# Mutations in an antibody Fv modelled against a SpoIIAA-like protein

The target was a SpoIIAA-like protein from Boseongicola, or possibly one domain of it. Its site comprised a helical stretch of hydrophobic and charged residues, a neighbouring helix, and a strand running into a loop.

Target sequence: MFTLDCDAGGFVRLNIGGKIDEAEMKAGLEEFLKIVQAADKTDFLYTIKDFEFPALQAIAVEFGYLPRLFASLPKIGKVAVVADQVWLRKAADIEGMLIPGLTIETFPPDAEDDAKAWLTGTA

Starting Fv: VH: QVQLQESGPGLVKPSQTLSLTCTVSGYSYTSGAYYNWIRQHPGKGLEWIGYIELEYGDNYNPSLKSRVTISRDTSKNQFSLKLSSVTAADTAVYYCAREYKSDNYWGQGTLVTVSS VL: DVVMTQSPLSLPVTLGQPASISCRSSQSPNGLLFSLLLEWFQQRPGQSPRLLIYGGSGRASGVPDRFSGSGSGTDFTLKISRVEAEDVGVYYCYQSTKSSLTFGQGTKLEIK

Folding the sequences together gives this model.
């Protein structure tokens, strides 16, 4: 699953779960890029549950989008990651530390309200 | 500066439970930090035992999982290791470590000997 | 379980010369887009381990720039551009993928 919803709080909810196939990867990345291009800066809430590594075909799709994803970095604001798997939270923290201009905070699955508070500046 | 200190008995008899406590000082409690136990057998390399993240997530080395419990006391800024049914093979230096993003701080280690 | 295999296990180096330590994983320690769940630790004689490299290539705070990490897939390398006397010790690679967290066997670096 790879879907996006606009939240009334002014951020985009990005729902990730299970094993993302090739079609889901393409559709999700196209919608992500459309949303990011429509605004000067977009904050995201990633909700990740039961994630499984995608098949090679879906990973190949993602690699094809890398130049456009990198070009979009200046338009990405805060990224809150709510994930049930610890290795995903570690990976997200590492990406935030290694990629200049990217602001990531990670949260366990029962702390989604804390994630939303951080995104809206009410934390 | 963050400092970690292991405490507990240096000698434990076979079949008993090894119990260690790590006291964390120098920083306030931080959401998203991982509180680890690692051991090092005499003359050997490092072996990860497990970690706890707050009270929400724990993960244990599969080879030890049936015997290990890691817990945290947030009011005392402490976390603890319990390893049950110990044998001489559990003799090692035990380290506690706190990892938060790129911050990674270790205690000085404490030798625990399992002997009759 | 992910097995981490280091080579060499013993590394004598002349002071001031470069050193290179290899680590091979039985499964790729990929995290997300760019992240690697791969760290390098240093343990000086009689001391606790300390983090040198996080995410495969990020240098931890207070680590001199003569230390660098690189690699991809299943092959990773720690390099020391100019070995100093204080670099004596054992170096471990470490991975923390979802199924297991494991150290390599260690590489003992010595001045010859």
């Amino acid at each position: 699953m790879f879907t996006l919803d606009c939240d009334a709080g002014g951020f985009v909810r990005l729902n990730i779960g299970g094993k993302i196939d090739e079609a889901e990867m393409k559709a999700g990345l196209e919608e992500f890029l459309k949303i990011v291009q429509a605004a000067d800066k977009t904050d995201f809430l990633y909700t990740i549950k039961d994630f499984e590594f995608p098949a090679l075909q879906a990973i190949a799709v993602e690699f094809g989008y890398l130049p456009r994803l990198f070009a979009s970095l200046p338009k990405i604001g805060k990224v809150a990651v709510v994930a049930d798997q610890v290795w995903l939270r570690k990976a997200a923290d590492i990406e935030g530390m290694l990629i200049p201009g990217l602001t990531i905070e990670t949260f366990p699955p029962d702390a989604e309200d804390d994630a939303k508070a951080w995104l809206t500046g009410t934390a | 500066q963050v400092q970690l200190q292991e405490s507990g008995p240096g000698l434990v008899k076979p079949s008993q439970t090894l119990s260690l406590t790590c006291t964390v000082s120098g920083y306030s409690y931080t959401s998203g930090a991982y509180y680890n136990w690692i051991r090092q057998h005499p003359g050997k390399g490092l072996e990860w035992i497990g970690y706890i993240e707050l009270e929400y997530g724990d993960n244990y080395n599969p080879s030890l999982k049936s015997r290990v419990t890691i817990s945290r006391d947030t009011s005392k800024n402490q976390f603890s290791l319990k390893l049950s049914s110990v044998t001489a093979a559990d003799t090692a230096v035990y380290y506690c470590a706190r990892e938060y993003k790129s911050d990674n701080y270790w205690g000085q280690g404490t030798l625990v000997t399992v002997s009759s | 379980d992910v097995v981490m295999t280091q080579s060499p296990l013993s590394l004598p180096v002349t002071l001031g010369q470069p050193a290179s330590i290899s680590c091979r994983s039985s499964q790729s320690p990929n995290g997300l887009l760019f992240s690697l769940l791969l760290e390098w630790f240093q343990q000086r004689p009689g001391q606790s381990p300390r983090l040198l490299i996080y995410g495969g290539s990020g240098r931890a705070s207070g680590v001199p720039d003569r230390f660098s990490g690189s690699g991809s897939g299943t092959d990773f390398t720690l390099k020391i551009s100019r070995v100093e006397a204080e670099d004596v010790g054992v170096y471990y690679c470490y991975q923390s993928t979802k199924s297991s967290l494991t150290f390599g066997q260690g590489t003992k670096l010595e001045i010859k």

All structures and binding changes were computational predictions, not experimental observations. Numbering is sequential along each chain. Binder residues are prefixed VH or VL, and unprefixed residues belong to the target.

## 1. VL T97->G

With VL T97->G in place, the target was predicted to be engaged far better than by the starting design. The CDR-L3 threonine had made no stable contact, and glycine only grazed W87, while VL S35 gained a hydrogen bond to E95. These small changes hardly explained the gain, although glycine may have let the loop settle more favourably. The mutation was carried forward.

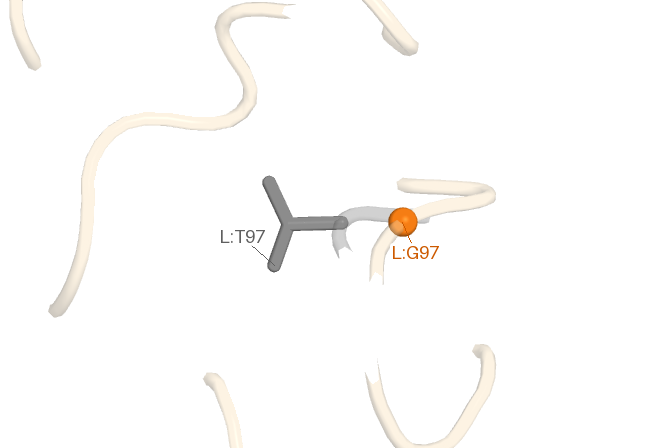
VL T97->G, with no target residue close enough to draw; close-ups show old side chains in gray, new ones in orange and target residues in blue. The close-ups each come from a single predicted structure, whose polar contacts are dashed; some don't hold up in repeat predictions, and the text doesn't count them.

## 2. VH Y100->H

With VH Y100->H, predicted binding held about steady. The CDR-H3 tyrosine had hydrogen-bonded to E105, whereas the shorter histidine made no lasting contact, suggesting that this bond contributed little. Tyrosine was retained.

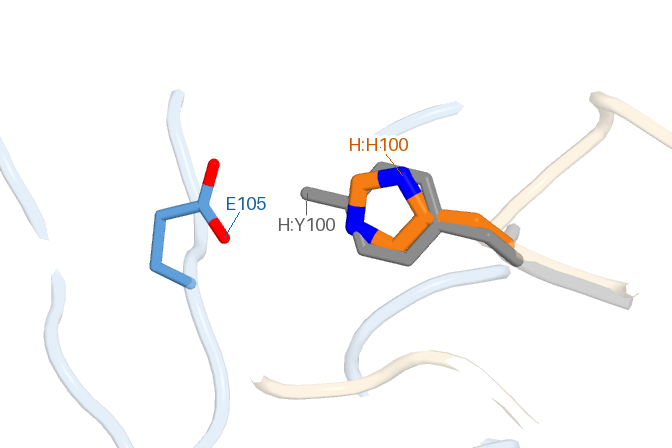
VH Y100->H beside target E105.

## 3. VH S102->A / VL L33->V

For VH S102->A / VL L33->V, modelled binding was essentially unchanged. In CDR-H3, alanine lay against M97 as serine had. In CDR-L1, the smaller valine gave up leucine's packing against E62, F63 and L66 but kept the backbone hydrogen bond to E95. VL S35 gained a bond to the A91 backbone. Neither mutation was kept.

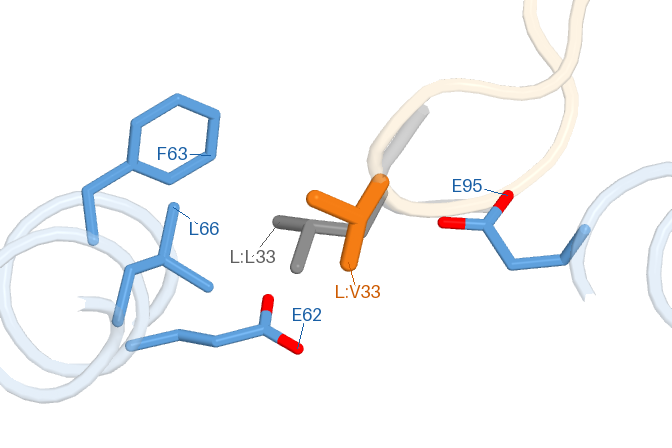
VL L33->V with target E62, F63, L66 and E95.

## 4. VH E99->Y / VH S102->A

The predicted affinity of VH E99->Y / VH S102->A fell below that of the best design so far. The CDR-H3 glutamate had formed a salt bridge with K90, and the neutral tyrosine found no stable partner. Hydrogen bonds from VH Y100 to E105 and from VH K101 to the I104 backbone also disappeared. Because the alanine still met M97 and had been tolerated in candidate 3, the lost charge pair was the likelier cause. The candidate was dropped.

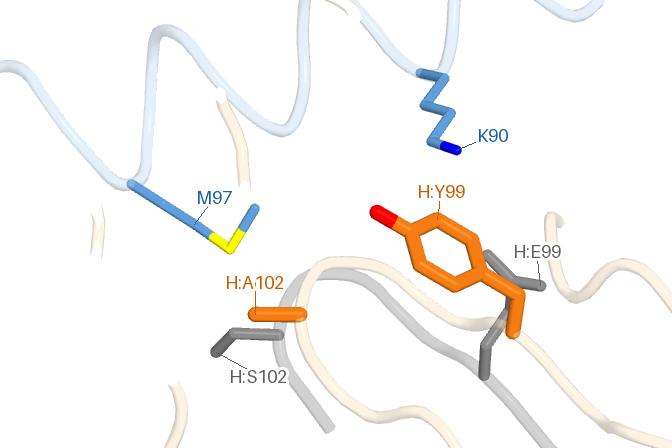
VH E99->Y / VH S102->A with target K90 and M97.

## 5. VH K101->L / VL K98->P

Carrying VH K101->L / VL K98->P, the binder was severely impaired in predicted binding. Leucine preserved the CDR-H3 lysine's packing against D93 and M97 but could not reproduce its salt bridge with E105 or hydrogen bond to the I104 backbone. VH Y100 and VH S102 also lost contacts. The CDR-L3 proline still rested on W87, and new VL bonds to K90 did not compensate. Loss of the charged amine plausibly dominated, although proline could have strained its own loop. Both lysines were retained.

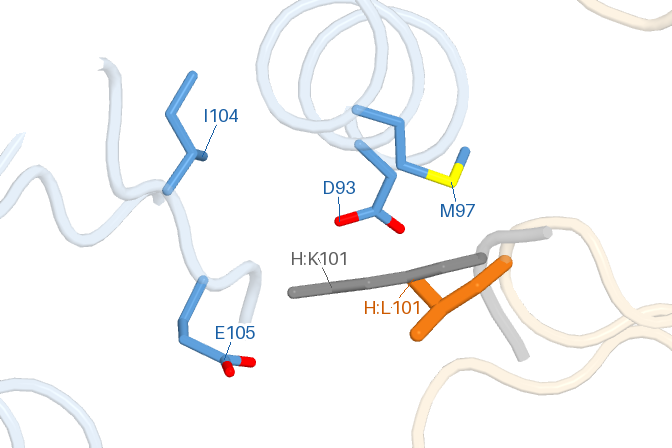
VH K101->L with target D93, M97, I104 and E105.

## 6. VH S31->Y / VH Y34->F

Following VH S31->Y / VH Y34->F, both in CDR-H1, the Fv was predicted to bind more strongly. Serine had only brushed T106 and P108, whereas tyrosine packed against F107, P108, A111 and D114 and hydrogen-bonded to D114. VH F34 preserved the packing on V86 and K90 without a hydroxyl. The added aromatic contact probably drove the gain, though neither mutation was tested alone. This became the best design so far.

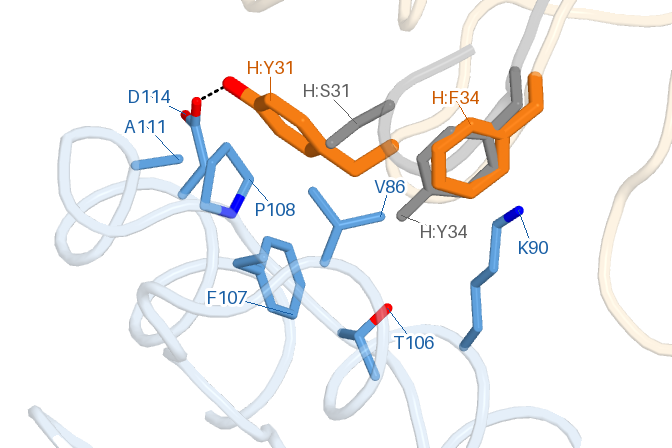
VH S31->Y / VH Y34->F with target V86, K90, F107, P108, A111 and D114.

## 7. VH E53->V

With VH E53->V in place, the model engaged the target less well than the best design so far. The CDR-H2 glutamate had formed a salt bridge with R89, which the short, nonpolar valine scarcely reached. VL Y54 also lost its packing on I94 and L98. This single mutation suggested that an acidic partner for R89 mattered, and glutamate was retained.

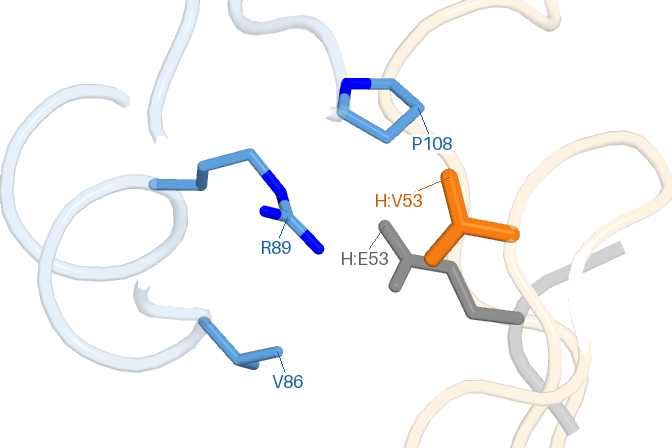
VH E53->V with target V86, R89 and P108.

## 8. VL G55->D / VL S96->N

With VL G55->D / VL S96->N, predicted binding weakened. In CDR-L2, aspartate pressed against I94 and L98, which glycine had only skimmed, and the framework residue VL Y54 lost contact with both. In CDR-L3, asparagine hydrogen-bonded to K90, as the serine backbone had. Placing a carboxylate on a hydrophobic patch, at the expense of an aromatic ring, was a plausible cause. Neither mutation was kept.

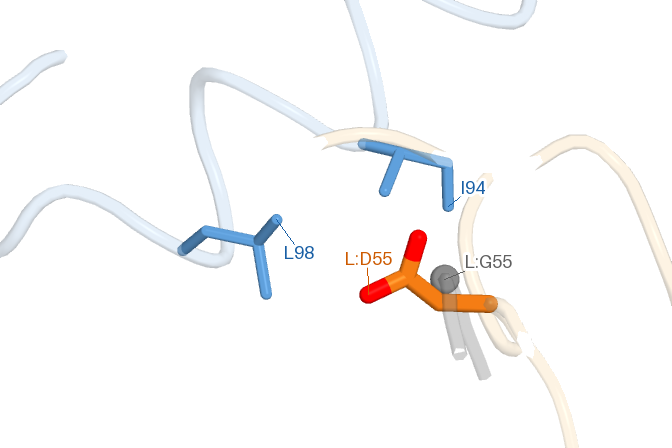
VL G55->D with target I94 and L98.

## 9. VH Y51->I / VL G31->D

For VH Y51->I / VL G31->D, modelled binding worsened sharply. The CDR-H2 isoleucine, like tyrosine, lay at the margin of V86 and K90. The CDR-L1 glycine had sat near F53, W87 and A91, but aspartate made no stable contact. The Fv shifted on the target, and VL L32 lost its packing against A91 and A92. Aspartate may have been ill suited to these nonpolar surroundings, though either mutation could have caused the shift. The candidate was discarded.

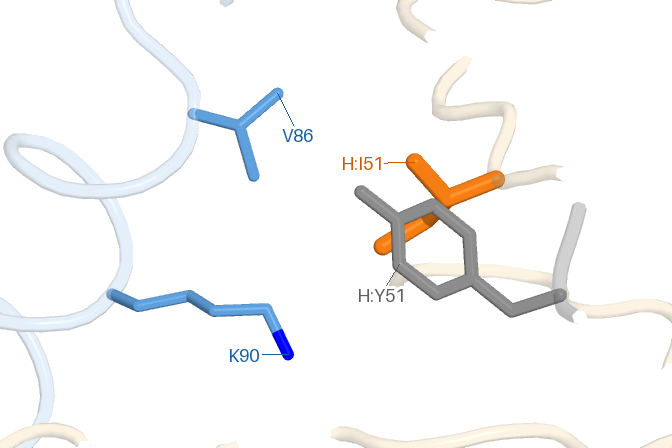
VH Y51->I with target V86 and K90.

## 10. VH Y100->R

Predicted affinity for VH Y100->R was about the same as for the best design so far. Arginine replaced the hydrogen bond to E105 with a salt bridge. Together with candidate 2, this suggested a tolerant position, perhaps because VH K101 already paired with E105. Tyrosine again stayed.

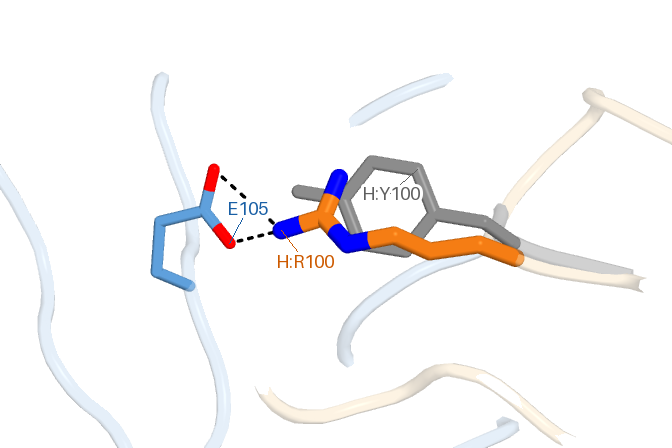
VH Y100->R beside target E105.

## 11. VH F34->L / VL G58->P

Carrying VH F34->L / VL G58->P, the Fv was predicted to bind less well. Leucine kept the contact with V86 but lost K90, whose aliphatic stem can pack against an aromatic ring. The CDR-L2 proline met L98 more fully than glycine had, but VL Y54 lost I94 and L98. Either loss could have accounted for the decline, and neither mutation was kept.

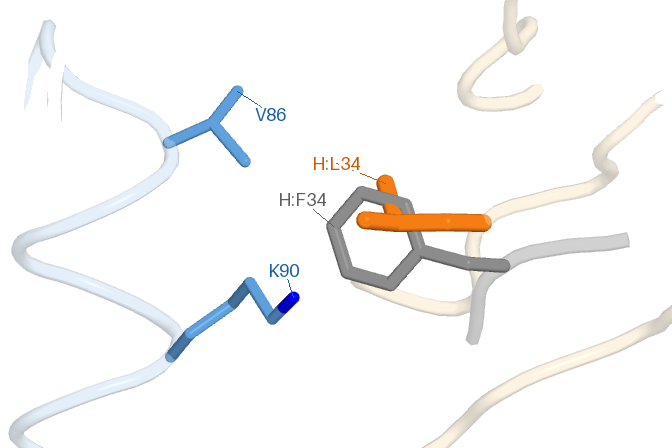
VH F34->L with target V86 and K90.

## 12. VH S102->I / VL L33->N

Following VH S102->I / VL L33->N, the Fv was expected to bind about as strongly as before. Isoleucine packed against M97, which serine now touched only lightly. Asparagine traded leucine's packing on L66 and backbone bond to E95 for a hydrogen bond to E62. As in candidate 3, both positions appeared permissive, although opposing effects could have cancelled. The best design so far was unchanged.

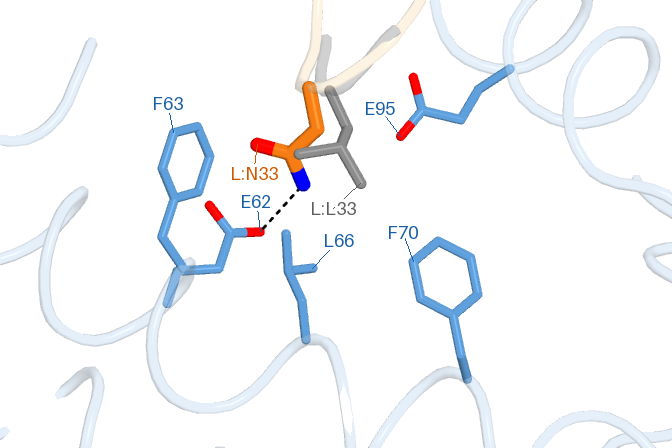
VL L33->N with target E62, F63, L66, F70 and E95.

## 13. VH Y56->P / VL P29->F

With VH Y56->P / VL P29->F in place, the target was predicted to be engaged better. The CDR-H2 proline gave up tyrosine's packing against P108 and D110, and neither residue at VL position 29 made a stable contact. CDR-L1 nevertheless rearranged: VL N30 and VL L32 gained packing on W87 and VL F34 on L66, while the backbones of VL L33, VL F34 and VL S35 lost their bonds to E95. The benefit was probably indirect, perhaps because removing a proline freed CDR-L1. Both mutations were carried forward.

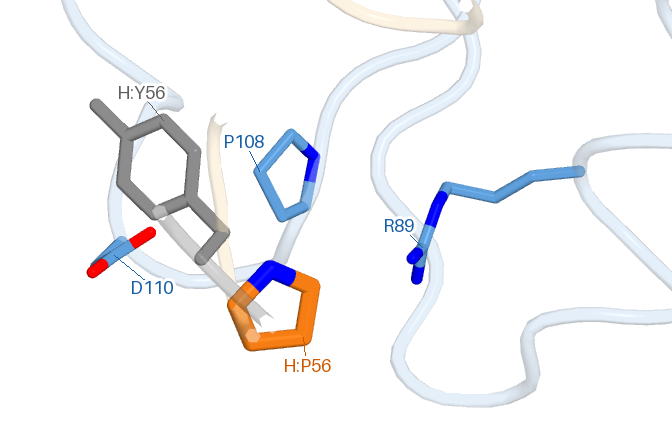
VH Y56->P with target R89, P108 and D110.

## 14. VH Y31->K / VL S35->N

With VH Y31->K / VL S35->N, predicted binding weakened greatly. Lysine formed a salt bridge with D114 but lost tyrosine's packing across F107, P108 and A111. Asparagine made no stable contact where serine had bonded to the A91 backbone and nestled against I94 and E95. The Fv also shifted. The new charge pair apparently could not offset these losses, and the candidate was dropped.

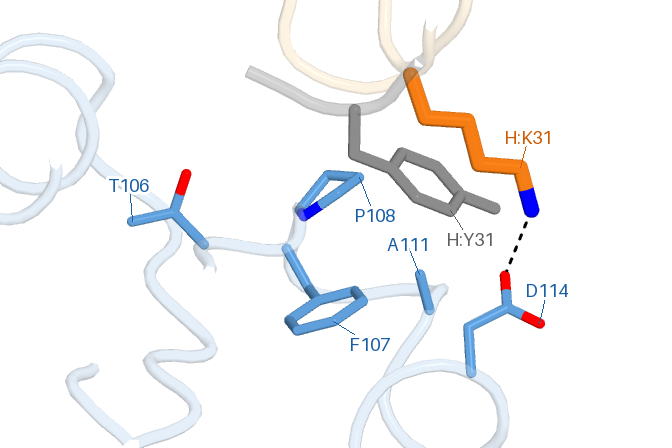
VH Y31->K with target T106, F107, P108, A111 and D114.

## Final design and preferences of the target

Candidate 13 was best overall, combining VH S31->Y / VH Y34->F / VH Y56->P with VL P29->F / VL T97->G. Its interface was modelled confidently, and its predicted binding far exceeded that of the starting design.

Final Fv: VH: QVQLQESGPGLVKPSQTLSLTCTVSGYSYTYGAFYNWIRQHPGKGLEWIGYIELEPGDNYNPSLKSRVTISRDTSKNQFSLKLSSVTAADTAVYYCAREYKSDNYWGQGTLVTVSS VL: DVVMTQSPLSLPVTLGQPASISCRSSQSFNGLLFSLLLEWFQQRPGQSPRLLIYGGSGRASGVPDRFSGSGSGTDFTLKISRVEAEDVGVYYCYQSGKSSLTFGQGTKLEIK

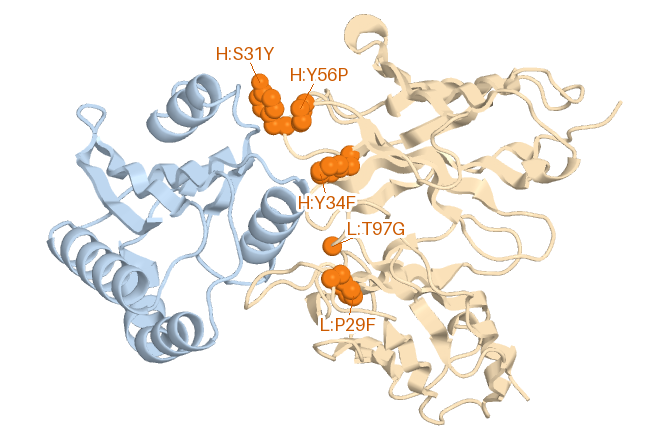
The final complex, with the target in pale blue, the binder in pale orange and side chains that differ from the start as orange spheres.

The predictions favoured complementary charges: VH E53 for R89, VH E99 for K90 and VH K101 for E105. They also favoured aromatic rings, with VH Y31 spanning F107, P108, A111 and D114, VH F34 against V86 and K90, and VL Y54 over I94, M97 and L98. VL L32 and VL L37 covered W87 and A91, though neither was varied. Small residues appeared suited to VL positions 31, 35, 55 and 97, whereas VH positions 100 and 102 and VL position 33 tolerated variety.

The predictions argued against removing those charges, replacing the rings at VH positions 31 and 34, or placing aspartate beside hydrophobic patches. Because most mutations were tested in pairs, only the effects at VL position 97 and VH positions 53 and 100 were isolated.